User: My target is a MerR family transcriptional regulator from Bacillota, or possibly one domain of it.

Target sequence: MRIKEVSKRFNVSITALRYYEKVGLFEDVNRVNGIREYEDKDIERLSLILTLKNIGLSNETILKYIELNEQGAHTKKQQIQVLKLERQKLLDSIHNQQKNIDSLDYLIYQLKDKEKIKHGEQK

Starting minibinder, 91 residues: GPDPTKSTFEEVRRVRVRKPDGSLYQIRVWLFRSAKTGKRLLIVGVHLIRDGRFLPVYGFAMRVEGDLEDAIRAALARAKFVIRQHNPASQ

Structure prediction before any mutation:
Amino acid sequence: MRIKEVSKRFNVSITALRYYEKVGLFEDVNRVNGIREYEDKDIERLSLILTLKNIGLSNETILKYIELNEQGAHTKKQQIQVLKLERQKLLDSIHNQQKNIDSLDYLIYQLKDKEKIKHGEQK
Amino acid sequence: GPDPTKSTFEEVRRVRVRKPDGSLYQIRVWLFRSAKTGKRLLIVGVHLIRDGRFLPVYGFAMRVEGDLEDAIRAALARAKFVIRQHNPASQ
């Protein structure tokens, strides 16, 4: 499948496809008459790249996961470990956002409490 | 006939999905057959249809390792899950 068709069928820009090759998320894609020709393994890899990028994984983590996945079923424990580490990073981010909300709630409470004290003193 | 030395693809399913909020999506599914390996893949594209335009939402592929209709059904289920989570206002 040529790069133009890949772009249309996967809803991914040609610029993004070239960028993924440049940063090493793809191995060298075969060329036929100077045009990139995506094979079944390239199509499977693209699908995985897009899935992992949609979750928000870094290029480094995506490459690590893809290399394990392509080695076959014997790396399933290592694949799970990579995803569990990313899951933990997401949980840590959720906890940090909750801390930020708590800090905002405290500031809002302080502003409302000062307003209440001020009005109560004007009796 | 089709050239057996070249990979082929053909559209095998097209479905429209309307969400409760009235937003309309289209799912297109192509069957890709690799000439080199004989592997079959479903390639799936999801679009939002708005104001006469097709706006890209998502794309993915799935292996066909058994019955084609079962694979298409699984691909549609995955595409419908993407549609349920998509916010049309984000386009």

What does the site look like?

Reply: The target offers an acidic patch made of Glu39, Asp40 and Glu44, and a hydrophobic surface around Met1, Phe10 and Ile43. Glu5, Arg9 and the loop residue Asn11 also belong to the site, as do the helical residues Ser47, Leu50, Thr51 and Asn54. The binder meets them mainly with its strands. All structures here are computer models, and every binding outcome is predicted from them rather than measured.

User: For the first round, I'm worried that the binder swap Lys36→Ile might wreck binding. Should I be?

Reply: Yes, binding is predicted to worsen sharply. Lys36 sits in a binder loop and forms a salt bridge with the target's Glu39. With isoleucine, the binder has no reliable placement, so there are no new contacts to read. Losing a positive charge beside the acidic patch is the likely cause. The starting design remains the current lead.

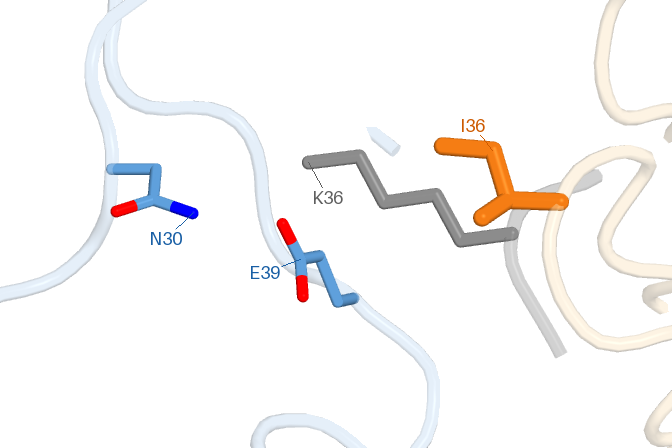
Lys36→Ile overlaid on the earlier pose, with the old side chain gray, the new one orange, and target residues Asn30 and Glu39 blue. These views use one predicted model apiece and draw its polar contacts as dashes; the text follows the consensus of the predictions, so the two can differ.

User: Does Ala61→Ile bring about stronger binding than the current lead's?

Reply: No, predicted binding weakens greatly. Ala61, on the binder's fourth strand, rests against the target's Phe10 while its backbone hydrogen bonds to the target's Ser47. The variant finds no convincing fit. A branched side chain probably needs more room than this close approach allows.

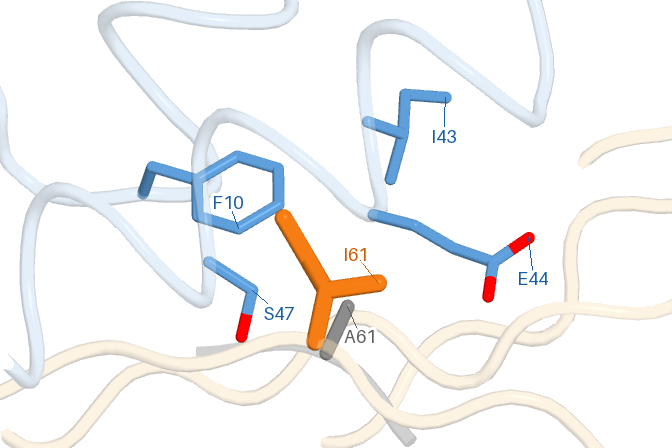
Ala61→Ile on the earlier pose, with target residues including Phe10, Ile43, Glu44 and Ser47.

User: How would Ser34→Asp change the interaction with the target?

Reply: It is expected to weaken it severely. Ser34, on the binder's second strand, hydrogen bonds to the target's Asp40. Aspartate would put one negative charge against another, which may be part of why no dependable complex emerges.

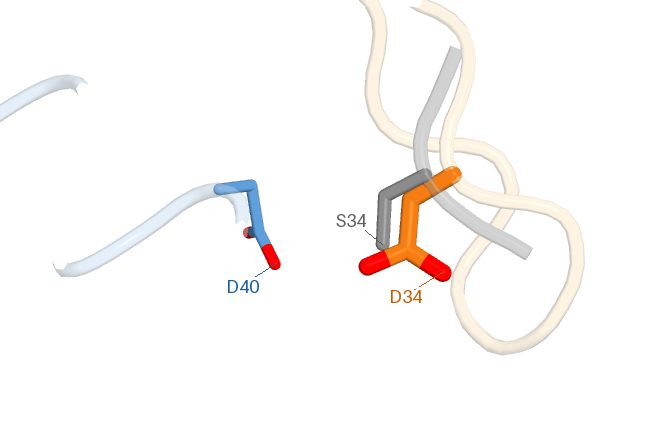
Ser34→Asp on the earlier pose, beside the target's Asp40.

User: Is the effect of Ser34→Ala on affinity positive, negative or null?

Reply: Strongly negative, in the prediction. Alanine lacks the hydroxyl that bonds to the target's Asp40, and the binder's position again becomes uncertain. Since a small neutral residue also fares badly, repulsion cannot explain both swaps. The serine hydroxyl itself seems to matter.

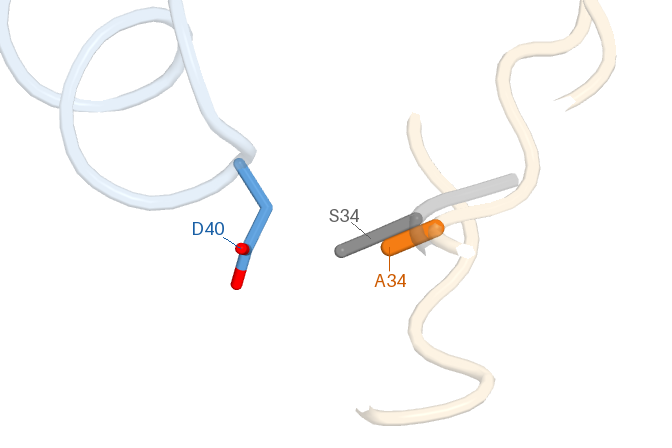
Ser34→Ala on the earlier pose, beside the target's Asp40.

User: Does Thr37→Lys improve binding to the target?

Reply: No, it makes modelled binding much worse. The binder's loop residue Thr37 also touches and hydrogen bonds to the target's Asp40, whereas the lysine variant has no clear docking position. A positive charge may look attractive here, but a long, flexible side chain probably cannot reproduce threonine's short-range bond.

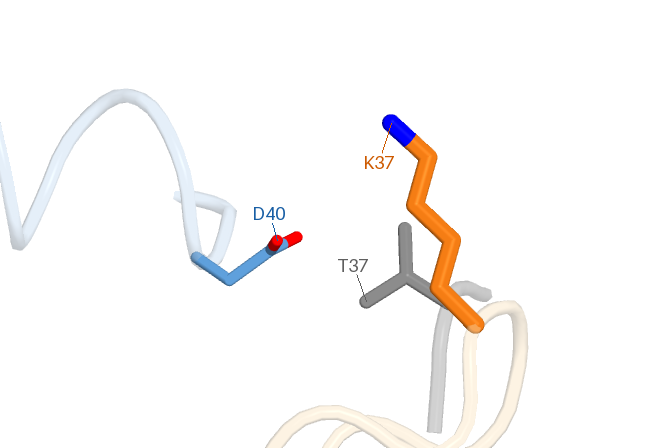
Thr37→Lys on the earlier pose, near the target's Asp40.

User: Is it correct to say that the Arg78→Gln variant outperforms the current lead?

Reply: No, it is predicted to underperform by a wide margin. Arg78 reaches from the binder's helix to hydrogen bond with the target's Thr51. Glutamine yields no trustworthy arrangement. It can form hydrogen bonds too, so arginine's reach or charge may be what is missing.

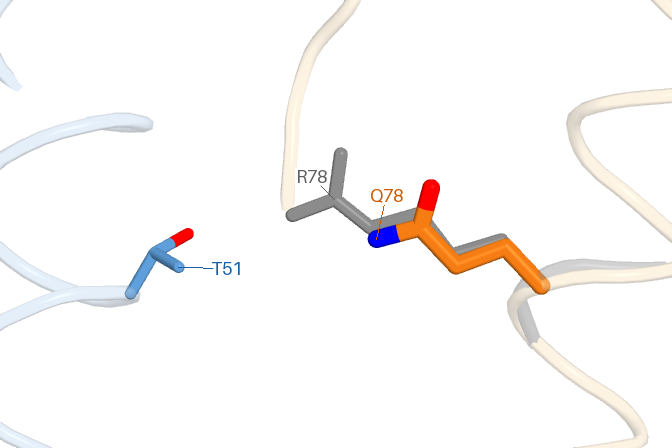
Arg78→Gln on the earlier pose, with the target's Thr51.

User: Should I worry that Ala61→His might wreck binding?

Reply: Yes, computed binding falls steeply. Alanine fits against the target's Phe10 with its backbone bonded to Ser47, but with histidine the binder cannot be placed with any certainty. A polar ring and the hydrophobic isoleucine fare alike, which suggests that size is the shared problem.

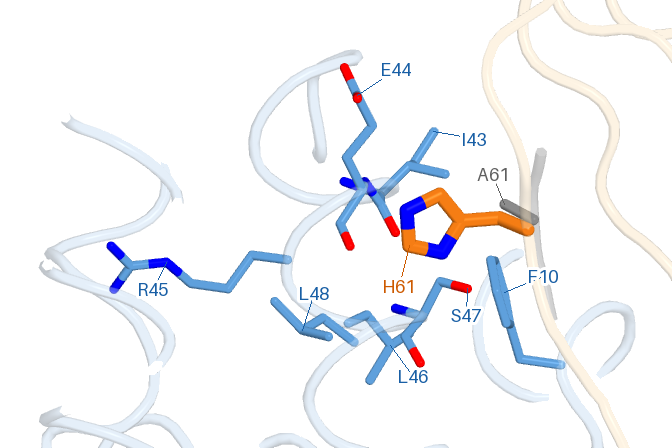
Ala61→His on the earlier pose, with the target's Phe10 and Ile43 through Leu48.

User: Does Gly59→Ala give stronger binding than the current lead?

Reply: No, binding is predicted to be far weaker. Gly59, on the binder's fourth strand, only grazes the target's Phe10 and Leu50, yet adding a methyl group leaves the complex poorly defined. Such light contacts don't explain the loss. Perhaps the strand needs glycine to lie close or adopt its shape.

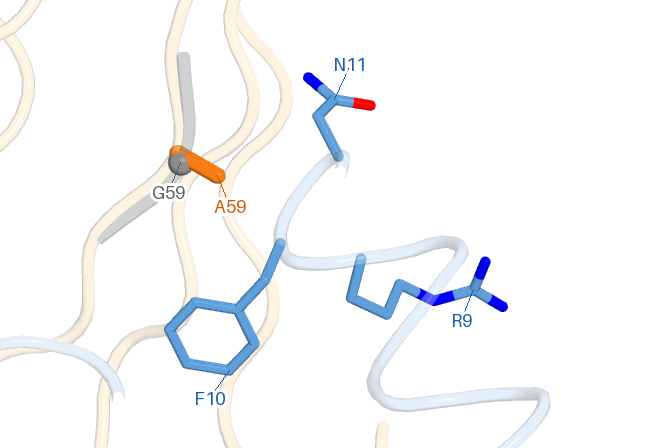
Gly59→Ala on the earlier pose, near the target's Arg9, Phe10 and Asn11.

User: How would Arg63→Pro change the interaction?

Reply: It would weaken it greatly, according to the prediction. Arg63, also on the binder's fourth strand, forms a salt bridge with the target's Glu44. The variant has no reliable fit. Proline removes the charge and tends to disrupt strands, and this round cannot separate those effects.

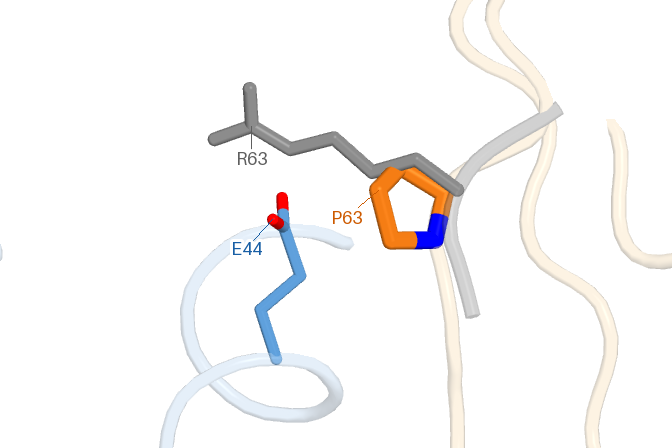
Arg63→Pro on the earlier pose, beside the target's Glu44.

User: Is the effect of Tyr58→His on affinity positive, negative or null?

Reply: The predicted effect is positive. On the binder's fourth strand, Tyr58 lies against the target's Asn54, hydrogen bonds to its Thr51, and makes a backbone bond to its Asn11. Histidine gives up Thr51, keeps the others and adds packing against the target's Leu50. Elsewhere, the binder's Lys39 loses its salt bridge to the target's Asp40. The smaller ring may sit well enough against the helix to outweigh those losses. The His58 variant becomes the current lead.

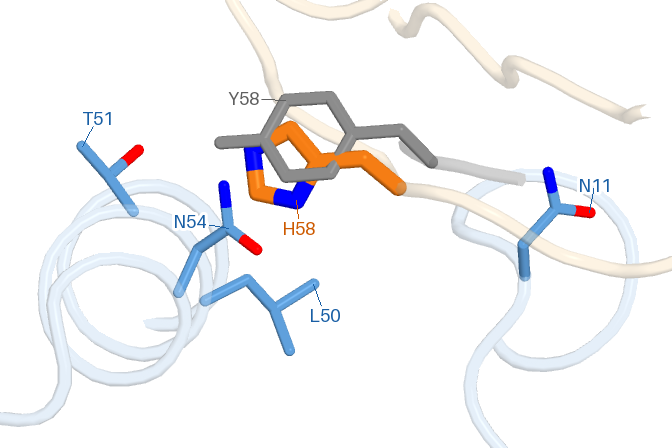
Tyr58→His with the target's Asn11, Leu50, Thr51 and Asn54.

User: Does Val46→Ile improve binding from there?

Reply: No, it's predicted to be roughly neutral. Either residue, on the binder's third strand, hydrogen bonds to the target's Asn11 through its backbone, so a slightly larger side chain plausibly makes little difference. The current lead keeps valine.

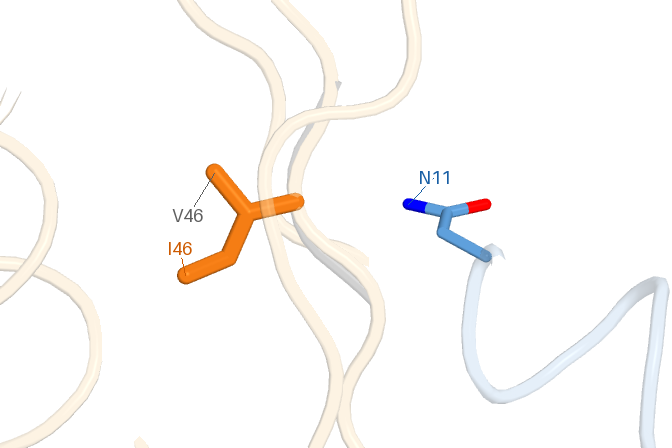
Val46→Ile beside the target's Asn11.

User: Is it fair to say that Arg63→Val outperforms the current lead?

Reply: No, its computed binding is far poorer. Valine cannot make arginine's salt bridge to the target's Glu44, and no credible complex results. Because valine suits strands well, the missing charge pair is a simpler explanation than backbone distortion for both this swap and the proline one.

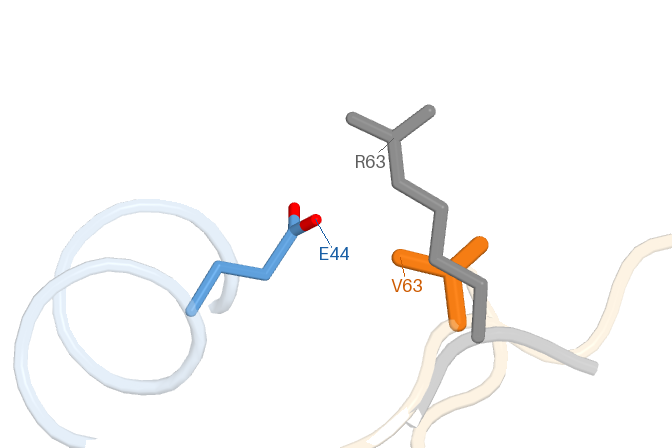
Arg63→Val on the earlier pose, beside the target's Glu44.

User: I'm worried that Ile43→Leu in the binder might wreck binding. Should I be?

Reply: Yes, a large drop is predicted. The binder's Ile43, on the third strand, nestles among the target's Met1, Arg9, Phe10 and its own Ile43. Leucine retains Met1 and Phe10 but loses the rest. The two side chains are the same size and branch at different points, so this surface appears to select for shape as well as hydrophobicity.

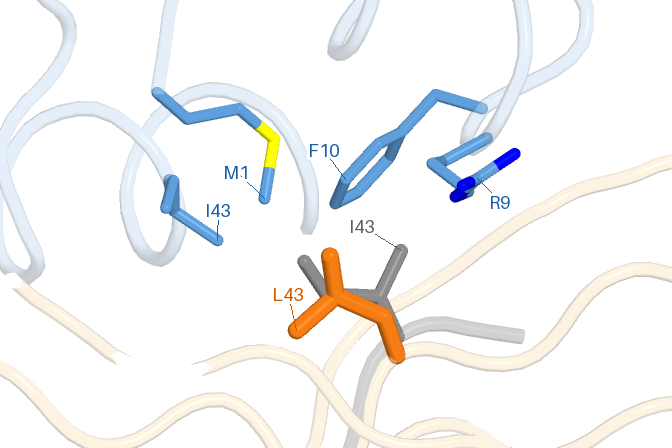
Binder swap Ile43→Leu among the target's Met1, Arg9, Phe10 and Ile43.

User: Does Lys39→Asp produce stronger binding than the current lead's?

Reply: No, modelled binding weakens drastically. In the current lead, Lys39 on the binder's third strand forms a salt bridge with the target's Glu44. Aspartate leaves the docking unresolved, probably because it replaces that attraction with repulsion from the acidic patch.

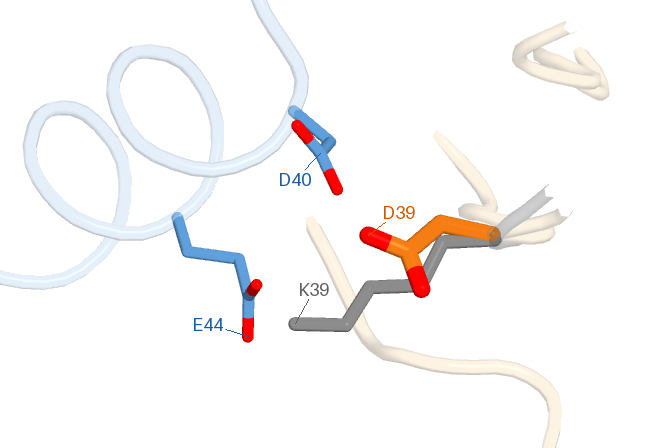
Lys39→Asp on the earlier pose, with the target's Asp40 and Glu44.

User: How would Lys36→Ala change the interaction?

Reply: It is expected to weaken it a great deal. Alanine cannot keep the salt bridge to the target's Glu39, and the variant has no well-supported position. Small and bulky neutral replacements both fare poorly here, pointing to lysine's charge as the useful feature.

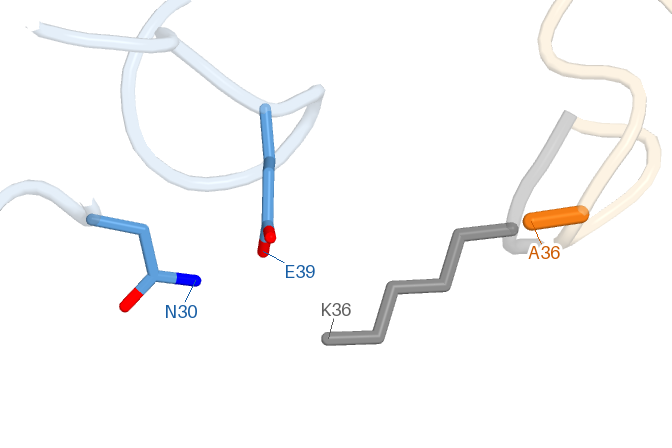
Lys36→Ala on the earlier pose, with the target's Asn30 and Glu39.

User: Is the effect of Phe9→Thr on affinity positive, negative or null?

Reply: Positive, as computed. In the current lead, Phe9 on the binder's first strand touches the target's Met1 and Arg9. Threonine touches only Met1, and the binder's His58 also loses its backbone bond to the target's Asn11. The contacts therefore don't explain the gain, though a compact residue that favors strands may suit this spot. The current lead now carries Thr9 and His58.

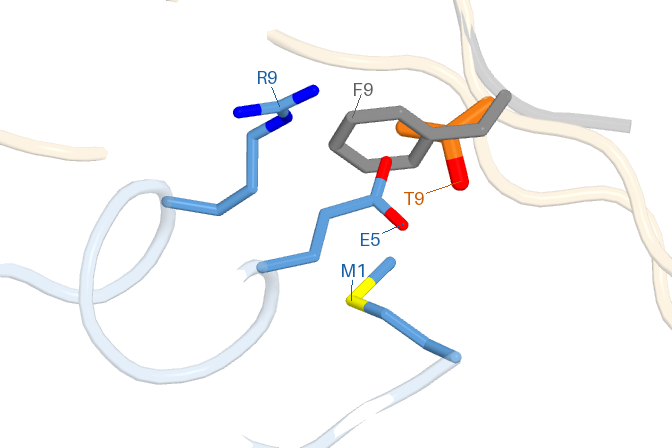
Phe9→Thr with the target's Met1, Glu5 and Arg9.

User: Does Val46→Ile improve binding with Thr9 in place?

Reply: No, the prediction is again about neutral. The backbone bond to the target's Asn11 persists, and isoleucine adds no new contact. The current lead stays as it is.

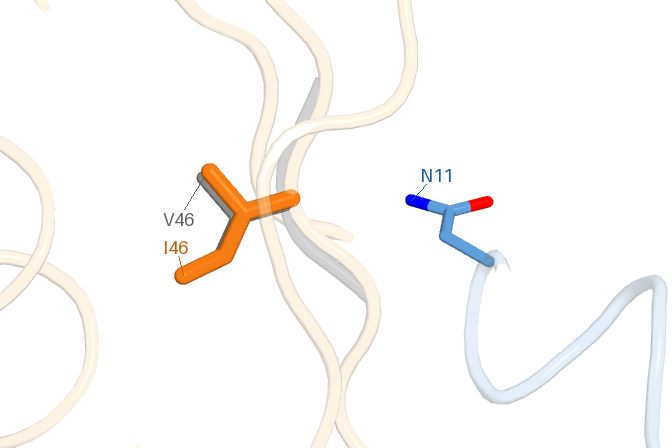
Val46→Ile with the target's Asn11.

User: Is it correct to say that Val46→Ile and His58→Phe together outperform the current lead?

Reply: Yes, the pair is predicted to bind better. Ile46 keeps its backbone bond to the target's Asn11. Phe58 lies against the target's Leu50 and Asn54, as histidine does, and regains the backbone bond to Asn11. The binder also adds packing from Phe32 to the target's Glu39 and from Lys39 to the target's Asp40.

Val46→Ile alone is neutral in the same background, so the gain probably comes from Phe58, although the swaps could cooperate. Phenylalanine and histidine both lack tyrosine's hydroxyl and both rest on Leu50, and the more hydrophobic ring may suit that leucine better. Both swaps are carried forward.

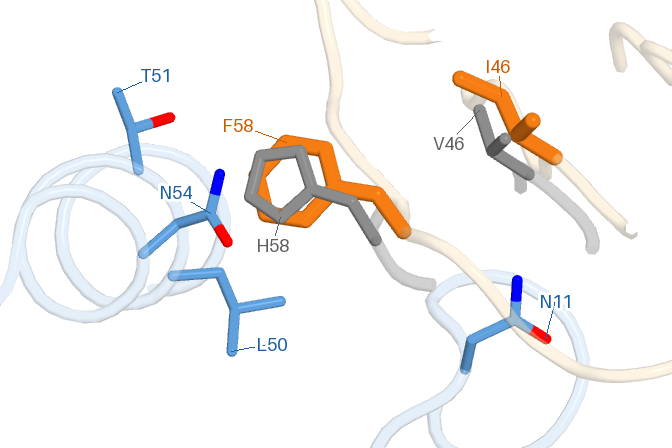
Val46→Ile and His58→Phe with the target's Asn11, Leu50, Thr51 and Asn54.

User: Which design ranks highest overall?

Reply: The one that differs from the start by Phe9→Thr, Val46→Ile and Tyr58→Phe. Its predicted binding is far better than the starting design's, and its interface is modelled with confidence.

Its sequence: GPDPTKSTTEEVRRVRVRKPDGSLYQIRVWLFRSAKTGKRLLIVGIHLIRDGRFLPVFGFAMRVEGDLEDAIRAALARAKFVIRQHNPASQ

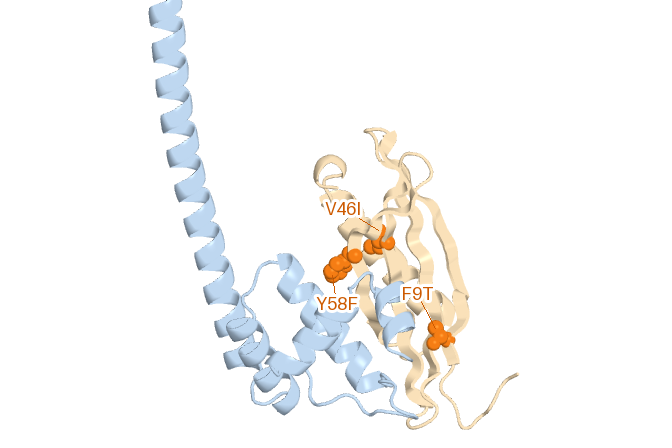
The whole final complex, with the target pale blue, the binder pale orange, and side chains that differ from the start as orange spheres.

User: So what does this target want from a binder?

Reply: Around the target's acidic patch, the predictions favor positive side chains at binder positions 36, 39 and 63, with the short hydroxyl residues Ser34 and Thr37 beside the target's Asp40. Ser34 only packs there in the final model, so its hydrogen bond is less certain. Farther along the site, they favor keeping the binder's Arg78 bonded to the target's Thr51.

On the hydrophobic surface, they favor isoleucine at binder position 43. The binder's Trp30, Phe32 and Leu41 pack nearby, though no swap tests them. Next to the target's Phe10, the binder does best with tiny residues: Ala61, and Gly59, whose backbone bonds to that of Phe10 in the final model. Phenylalanine is preferred at binder position 58 and threonine at 9, while position 46 works through its backbone and accepts valine or isoleucine.

The predictions argue against removing those positive charges, placing acids opposite the acidic patch, replacing the hydroxyl residues at 34 and 37, or adding bulk at 59 and 61. Even a change as mild as isoleucine to leucine at binder position 43 is expected to be costly.